Design review of an antibody Fv against a Barwin domain-containing protein

The target was a Barwin domain-containing protein from Sordariomycetes, or possibly one domain of it: MFSKTIVLAAVAAFTTSVVAKTGDMTFFTPGLGACGGTDNEGSAVVALNPVDYAGGANCGRWITIQGNGHQTAARVVDLCPGCSDGDIDVSPAIFDDIAPLDVGRTQVNWFFQ

The starting antibody Fv was: VH: EVQLVESGGGLIQPGGSLRLSCAASGLTVSSNNMHWVRQAPGKGLEWVSVLGFFGITNYADSVKGRFTISRNNSKNTLYLQMNSLRAEDTAIYYCARDHHKPLDSWGQGTLVTVSS VL: DIQMTQSPSSVSASVGDRVTITCRASQGIRGYLAWYQQKPGKAPQLLIYAAYLLQSGVPPRFSGSGSGTDFTLTITSLQPEDFASYYCQQQYLIFSFTFGGGTKVEIK

Modelled complex:
């Protein structure tokens, strides 16, 4: 009996994921964000690269982030002007769910919920 | 409007110490990654140090062990403590804020001259 | 550390000229490169971020290109206010930024 436990299956539902993105994740100290709200280092929040920020169209949406055998979620609150296409900049709390903070940058898969 | 105002520069002898300040308005120092960048006379920009979240710090190799970056949150002020100063530390020192990577706000700089 | 090699170190040009400045990283930095303009006696100002995106207020005669290790800043029709020094900077290592050596654009 072959049984693979797919951690992704519980989150993705597997049926209609539009496009998972692969990119680097870094972290920043949240404050007043481009979406208009204020957050801090313990908030579950993300700043998107300019392409995925889409001029604010994705403000308030949630993403699922997967990397290093871990998974977490964050709400879009900000623009990351310096991020490359596909990359995200998260609160330290969200980064720490995936990797130790001193790593600084780690590759993830992520997608809008 | 974001403003960053450096102060504390001056003339100092080699081996001396000096503390630079960067007073911020229009942003909160503790909610941003804050940097020091220097420029020797007639030379290019050299990154010096960063202070980020939870006291994460880093320094250029040229200043490690001699310079310490810090902040006072109640005064909304960034500091650079410079010890064991050398002639090659002579420069204009800028503070700057990164906004998700690019340094989008700069002060006007303060001159440090290390000369006997 | 990531070393940034910028060339040329200076260029003499006339108003209306096309100017091209290059920047090479010692390892891949993807698109994590910014360009700064510095006029004499002034602090640097952000010009381009993410290799190709113009900062607000920057005229469209400026453009950036490149990815990985090789990057270019182009001024397509040089204006009097563009005589300045230009610096590239990698932002791939978020706690260890590095600048290129700079390019001085001088009036011919």
């Amino acid at each position: 009996m072959f049984s693979k436990t797919i951690v992704l299956a519980a989150v993705a539902a597997f049926t209609t994921s539009v496009v998972a993105k692969t990119g680097d994740m870094t972290f920043f100290t949240p404050g007043l964000g481009a979406c208009g709200g204020t957050d801090n280092e313990g908030s579950a929040v993300v700043a998107l690269n300019p392409v995925d920020y889409a001029g604010g169209a994705n403000c308030g949406r949630w993403i699922t982030i997967q990397g290093n055998g871990h998974q977490t979620a964050a709400r879009v609150v900000d623009l990351c002007p310096g991020c490359s296409d596909g990359d995200i900049d998260v609160s330290p709390a969200i980064f720490d769910d995936i990797a130790p903070l001193d790593v600084g940058r780690t590759q993830v898969n992520w997608f809008f919920q | 409007e974001v403003q960053l105002v450096e102060s504390g520069g001056g003339l100092i002898q080699p081996g001396g110490s000096l503390r630079l300040s960067c007073a911020a308005s229009g942003l909160t120092v503790s909610s941003n990654n804050m940097h020091w960048v220097r420029q020797a006379p007639g030379k290019g920009l050299e990154w010096v140090s960063v202070l980020g979240f939870f006291g994460i710090t880093n320094y250029a190799d040229s200043v490690k062990g001699r310079f310490t970056i810090s902040r006072n949150n109640s005064k909304n002020t960034l500091y650079l403590q410079m010890n064991s100063l050398r002639a090659e530390d002579t420069a204009i020192y800028y503070c700057a804020r990164d906004h998700h990577k690019p340094l989008d706000s700069w002060g006007q700089g303060t001159l440090v001259t290390v000369s006997s | 550390d990531i070393q940034m090699t910028q060339s040329p170190s200076s260029v003499s040009a006339s108003v209306g000229d096309r100017v091209t400045i290059t920047c090479r990283a010692s390892q891949g930095i993807r698109g994590y490169l910014a360009w700064y303009q510095q006029k004499p006696g002034k602090a640097p100002q952000l010009l381009i971020y993410a290799a190709y995106l113009l900062q607000s207020g920057v005229p469209p005669r400026f453009s950036g290109s490149g990815s990985g290790t090789d990057f270019t800043l182009t001024i397509t029709s040089l204006q009097p206010e563009d005589f300045a020094s230009y610096y590239c900077q990698q932002q791939y290592l978020i706690f260890s930024f590095t600048f290129g050596g700079g390019t001085k654009v001088e009036i011919k």

The site centred on target strand residues D24, T26, F27, D78 to C80 and D89, and the adjoining loops. Heavy-chain CDR-H3 lay against D78, P81 and D89, CDR-H2 faced F27, T29, E41 and P92, and light-chain loops covered D24, S84, D87 and R105. Numbering is sequential along each chain, and residues without a chain label belong to the target. All structures and binding outcomes here were predicted by a model, and none was measured in an experiment.

The first mutant, heavy-chain N32->K, replaced a CDR-H1 asparagine that only grazed T29. Predicted binding was weaker than for the parent sequence, meaning the best design so far. The mutant could not be placed reliably, so no contacts explained the loss.

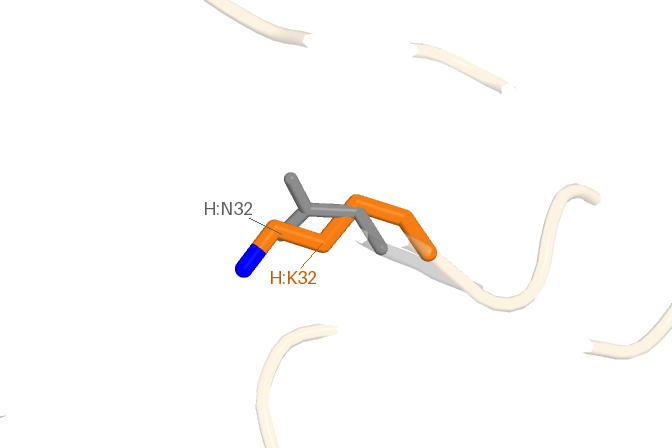
Heavy-chain N32->K, with the old side chain gray and the new one orange; target residues, blue in close-ups, are too distant to appear here. Each close-up shows one of several predicted models, with close polar atoms joined by dashes; the description keeps to bonds found in a majority of the models.

Light-chain G31->K and Y92->E were made together. The glycine backbone had hydrogen-bonded to S84, while the tyrosine lay against R105 and bonded to it through its backbone. The pair gave a large predicted loss, with no dependable pose. Losing glycine's flexibility or the aromatic packing could have been responsible, but the two effects could not be separated.

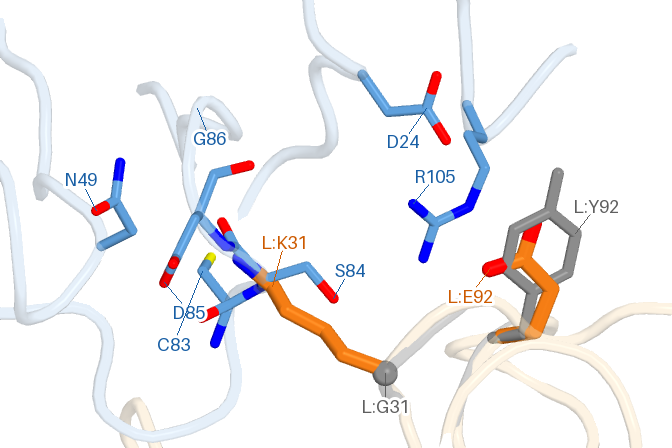
Light-chain G31->K and Y92->E laid onto the earlier design's pose, near D24, S84, D85 and R105.

Light-chain Y32->F removed the hydroxyl from a CDR-L1 tyrosine that nestled against G82, C83, S84, D87 and R105, and hydrogen-bonded to D87, R105 and the S84 backbone. It came out far behind in the prediction. Its pose was uncertain, but since the ring remained, the hydroxyl's hydrogen bonds were probably what it lacked.

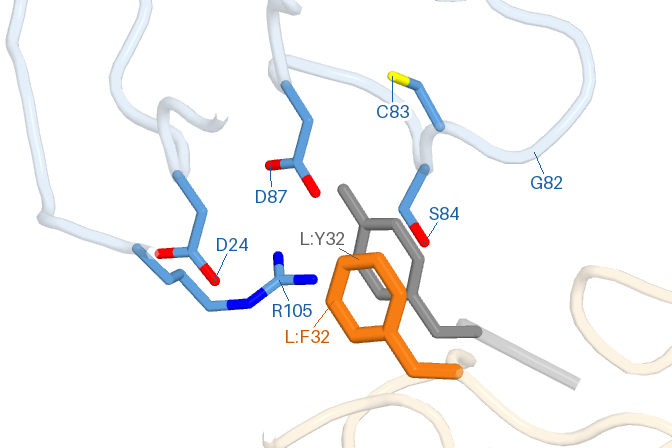
Light-chain Y32->F among G82, C83, S84, D87 and R105.

In CDR-L3, light-chain I94->M changed a residue resting on T26 and G104. Predicted binding was about the same. Methionine kept both contacts and reached F27, suggesting that either hydrophobic side chain could cover this surface. The parent sequence kept isoleucine.

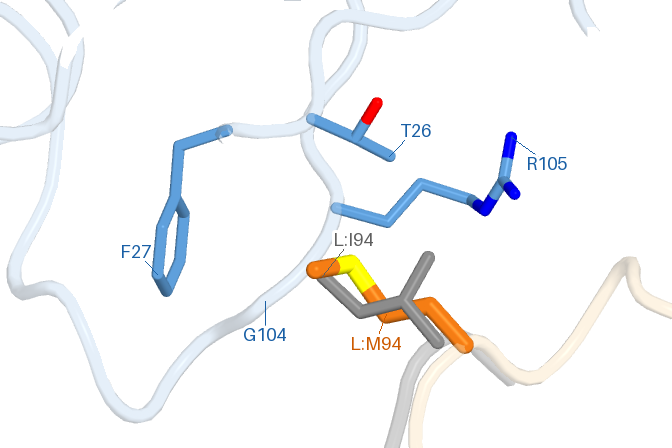
Light-chain I94->M beside T26, F27, G104 and R105.

Heavy-chain F54->P was paired with light-chain L93->S. The phenylalanine had leaned on E41, and the leucine had no consistent target contact. The result was a large predicted gain, and this mutant became the parent sequence. Proline only brushed E41 and serine made no lasting contact. In CDR-H3, heavy-chain H99 gained packing with F28 and heavy-chain H100 with A47, though the latter lost its bond to the L79 backbone. Proline may have steadied CDR-H2, but neither mutation could be credited alone.

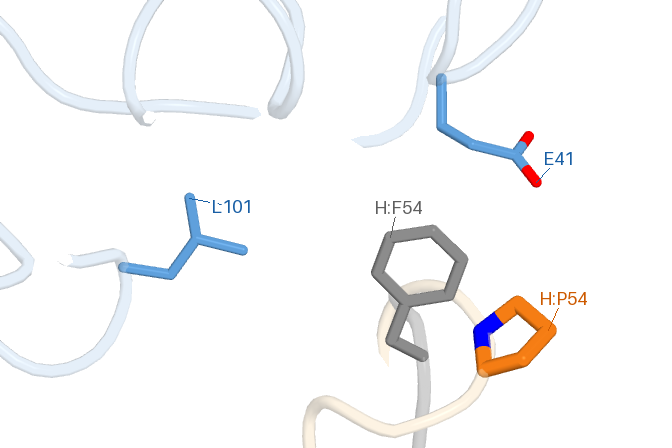
Heavy-chain F54->P near E41 and L101.

Heavy-chain N32->R again replaced the asparagine at the edge of T29. The mutant came out behind in the prediction. Arginine hydrogen-bonded to the backbone of target L32, but the new CDR-H3 contacts with F28 and A47 disappeared. Together with the lysine result, this suggested that a long, positive side chain fitted poorly here.

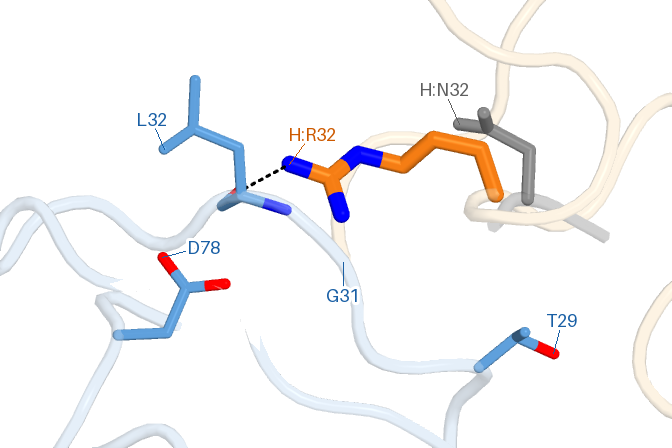
Heavy-chain N32->R with target T29, G31, L32 and D78.

The next mutant combined heavy-chain P54->M, at the proline skimming E41, with light-chain Y49->H, at a framework tyrosine lying on P81 and G82. Predicted binding was weaker. Methionine reached P92 and L101, and histidine packed against P81 and bonded to its backbone. However, heavy-chain N33 lost its hydrogen bond to T29, and CDR-H3 lost packing with F28 and A47. Those losses may have outweighed the additions, though either mutation could have been the cause.

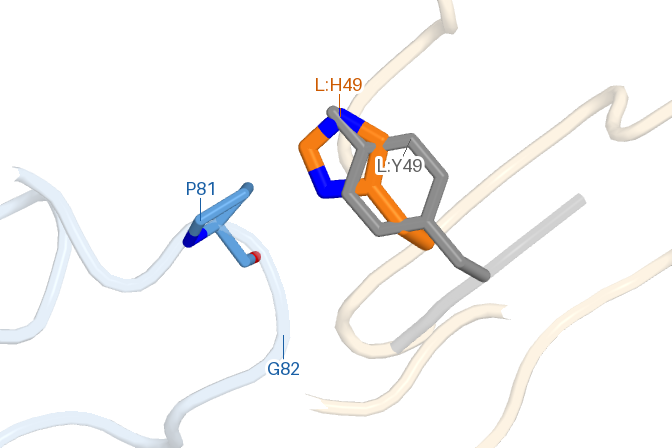
Light-chain Y49->H beside P81 and G82.

Heavy-chain P54->R changed the same proline near E41 on its own, and gave a predicted loss. Arginine formed a salt bridge with E41 and touched P92 and L101, yet the same T29, F28 and A47 contacts vanished as in the methionine mutant. The shared pattern suggested that replacing proline with a long side chain shifted the heavy chain unfavorably.

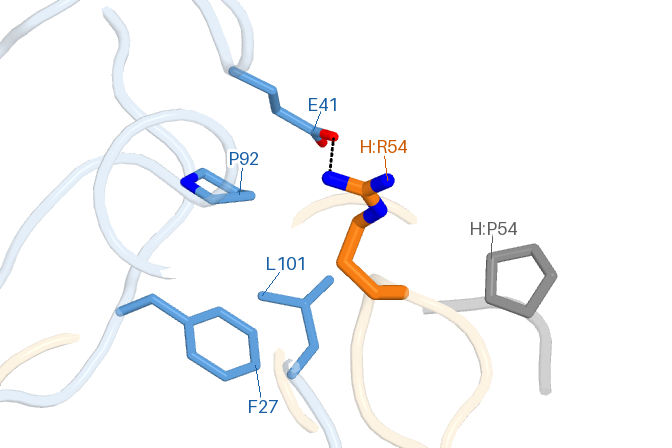
Heavy-chain P54->R with F27, E41, P92 and L101, the old binder laid onto the new pose.

Light-chain R30->Y replaced an arginine that formed salt bridges with D24 and D87 while sitting near the like-charged R105. Predicted binding was much weaker. Tyrosine scarcely reached D24 and S84. Pairing with the acidic residues was apparently worth far more than relief from any repulsion by R105.

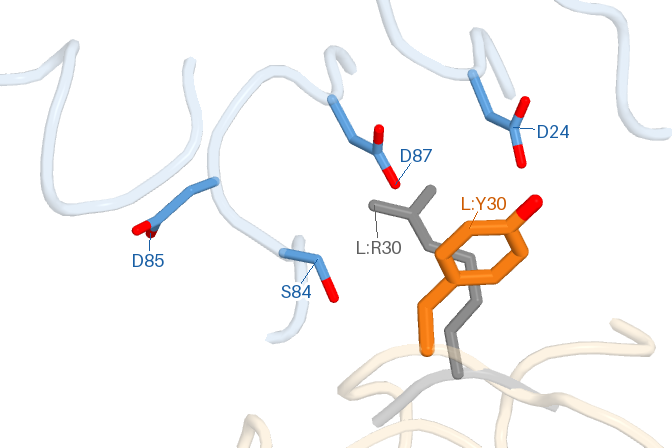
Light-chain R30->Y facing D24, S84, D85 and D87.

Light-chain Y92->R altered the tyrosine that packed against R105 and bonded to it through the backbone. A large predicted loss followed. Arginine preserved both interactions but put a positive charge beside R105, where repulsion was likely. Since the earlier double mutant with glutamate also fell far behind, a neutral ring may have suited this spot better than either charge.

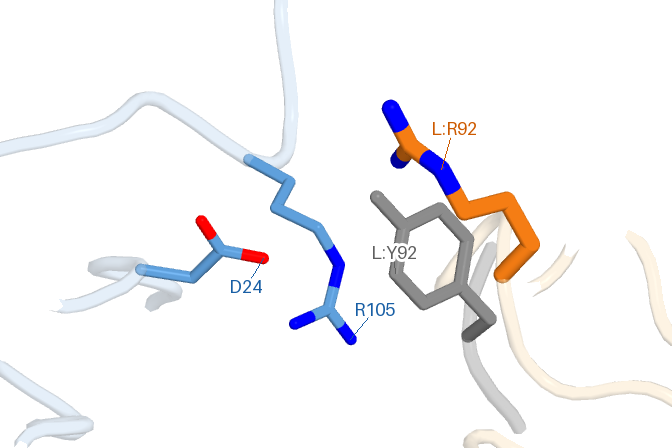
Light-chain Y92->R next to D24 and R105.

Light-chain Y32->V shortened the residue that touched C83, S84 and R105 and hydrogen-bonded to D87 and the S84 backbone. The prediction put it behind the parent sequence. Valine retained only a glancing contact with R105. Like phenylalanine, it had no hydroxyl, which again pointed to the value of tyrosine's hydrogen bonds.

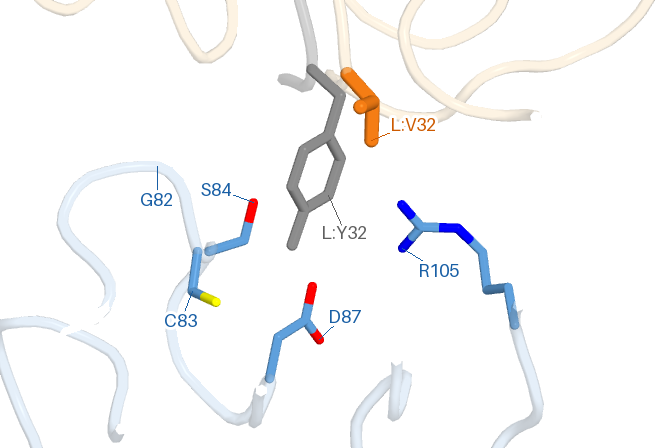
Light-chain Y32->V with G82, C83, S84, D87 and R105.

Heavy-chain F53->S exchanged a ring in contact with F27, E41, P92 and L101 for a small polar group. Predicted binding was stronger, and the mutation joined the parent sequence. Serine sat against T29 and E41, hydrogen-bonding to E41 and, through its backbone, to T29. Heavy-chain P54 settled onto E41, P92 and L101, so removing bulk probably let the loop fit more closely.

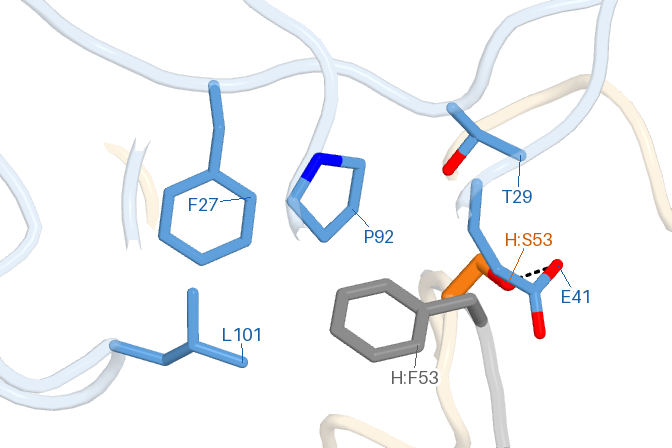
Heavy-chain F53->S among F27, T29, E41, P92 and L101.

Heavy-chain N33->L replaced the CDR-H1 asparagine that hydrogen-bonded to T29. This mutant came out far behind in the prediction. Leucine hardly met T29, while heavy-chain S53 lost its bond to E41 and heavy-chain P54 its packing there. The amide probably anchored the T29 loop in a way that a nonpolar side chain could not.

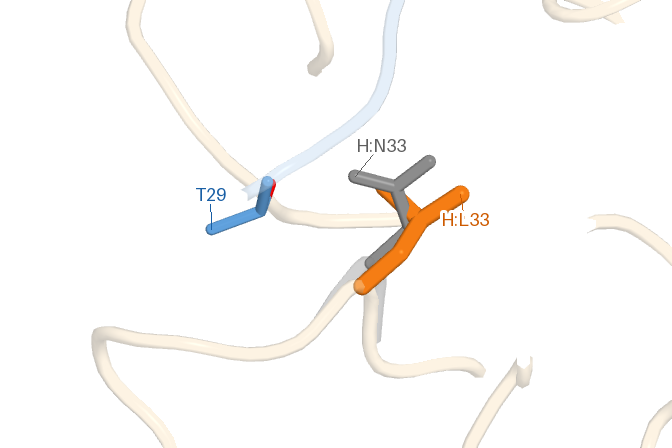
Heavy-chain N33->L beside T29.

Heavy-chain N32->H changed the neighboring asparagine, still only in marginal contact with T29. Predicted binding was essentially unchanged, and the mutation was not kept. Histidine likewise just grazed T29, while CDR-H3 traded some contacts for others. This position seemed to tolerate a compact, mostly neutral residue better than lysine or arginine.

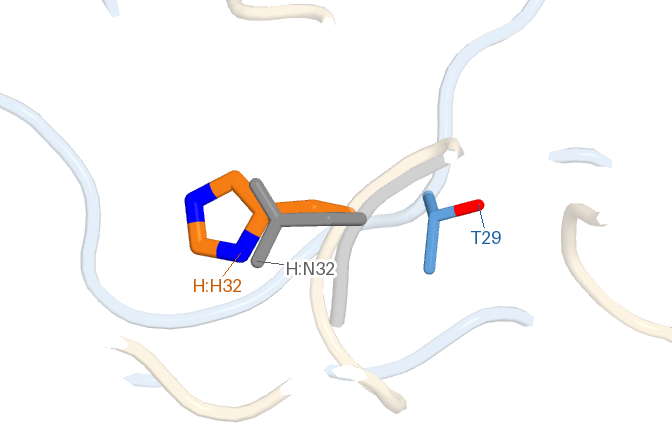
Heavy-chain N32->H near T29.

Heavy-chain K101->M removed the charge from a CDR-H3 lysine whose contact in this parent sequence was with P81. The two came out level in the prediction, and lysine stayed. Methionine made the same contact, suggesting that a long, flexible side chain was sufficient in that pose.

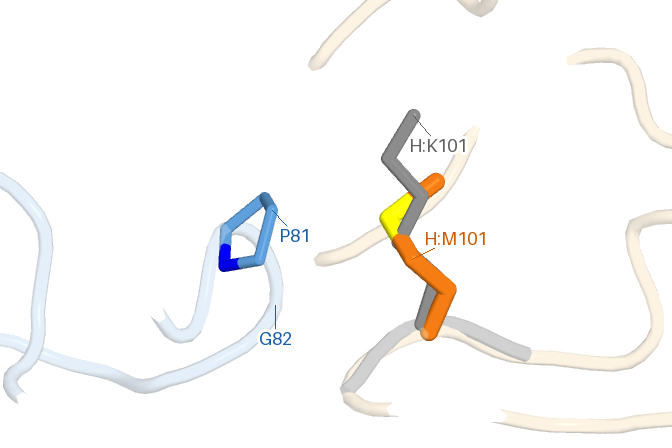
Heavy-chain K101->M beside P81 and G82.

Heavy-chain I56->L moved the branch point of a CDR-H2 side chain that touched F27 and L101. It brought a predicted gain and was carried forward. Leucine contacted only F27. Elsewhere, heavy-chain K101 regained a hydrogen bond to T26 and a salt bridge with D89, and light-chain A50 met G82, while heavy-chain S53 let go of E41. A small reseating of the Fv may have helped, as the local contacts did not explain the gain.

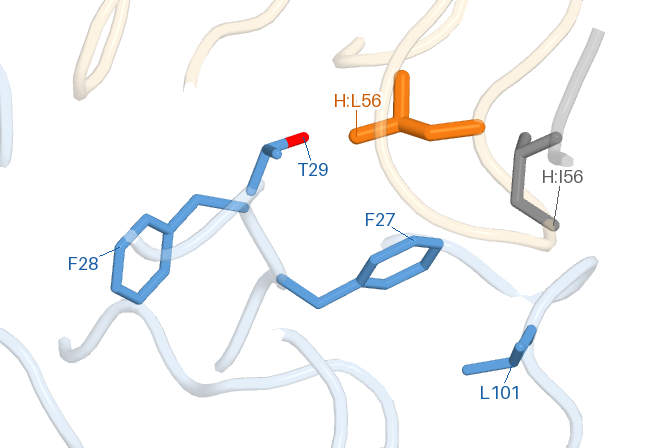
Heavy-chain I56->L with F27, F28, T29 and L101.

The best design overall carried heavy-chain F53->S, F54->P and I56->L with light-chain L93->S. It came out far ahead of the start in the prediction, with a confidently modelled interface: VH: EVQLVESGGGLIQPGGSLRLSCAASGLTVSSNNMHWVRQAPGKGLEWVSVLGSPGLTNYADSVKGRFTISRNNSKNTLYLQMNSLRAEDTAIYYCARDHHKPLDSWGQGTLVTVSS VL: DIQMTQSPSSVSASVGDRVTITCRASQGIRGYLAWYQQKPGKAPQLLIYAAYLLQSGVPPRFSGSGSGTDFTLTITSLQPEDFASYYCQQQYSIFSFTFGGGTKVEIK

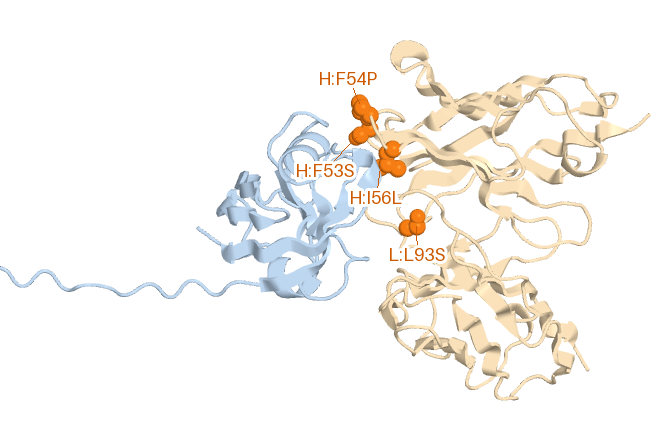
The final complex, with the target pale blue, the binder pale orange and side chains that differ from the start as orange spheres.

Against this target, the predictions favored a positive charge at light-chain R30 for D24 and D87, a hydroxyl-bearing ring at light-chain Y32 for S84 and D87, and a neutral aromatic at light-chain Y92 against R105. Hydrophobic light-chain I94 and F95 covered F27 and G104, with methionine tolerated at the former. Heavy-chain H99 and H100 hydrogen-bonded to D78, and the latter also to D89, though neither was varied. Heavy-chain K101 paired with D89 in the final pose, but its charge had been dispensable in an earlier one.

Around T29 and F27, the predictions favored a hydrogen-bonding amide at heavy-chain N33 and a compact CDR-H2 with heavy-chain S53, P54 and L56. They disfavored long positive side chains at heavy-chain position 32, long replacements for heavy-chain P54, added positive charge at light-chain position 92, and removal of the polar anchors. A new salt bridge or hydrogen bond was not enough by itself to strengthen predicted binding.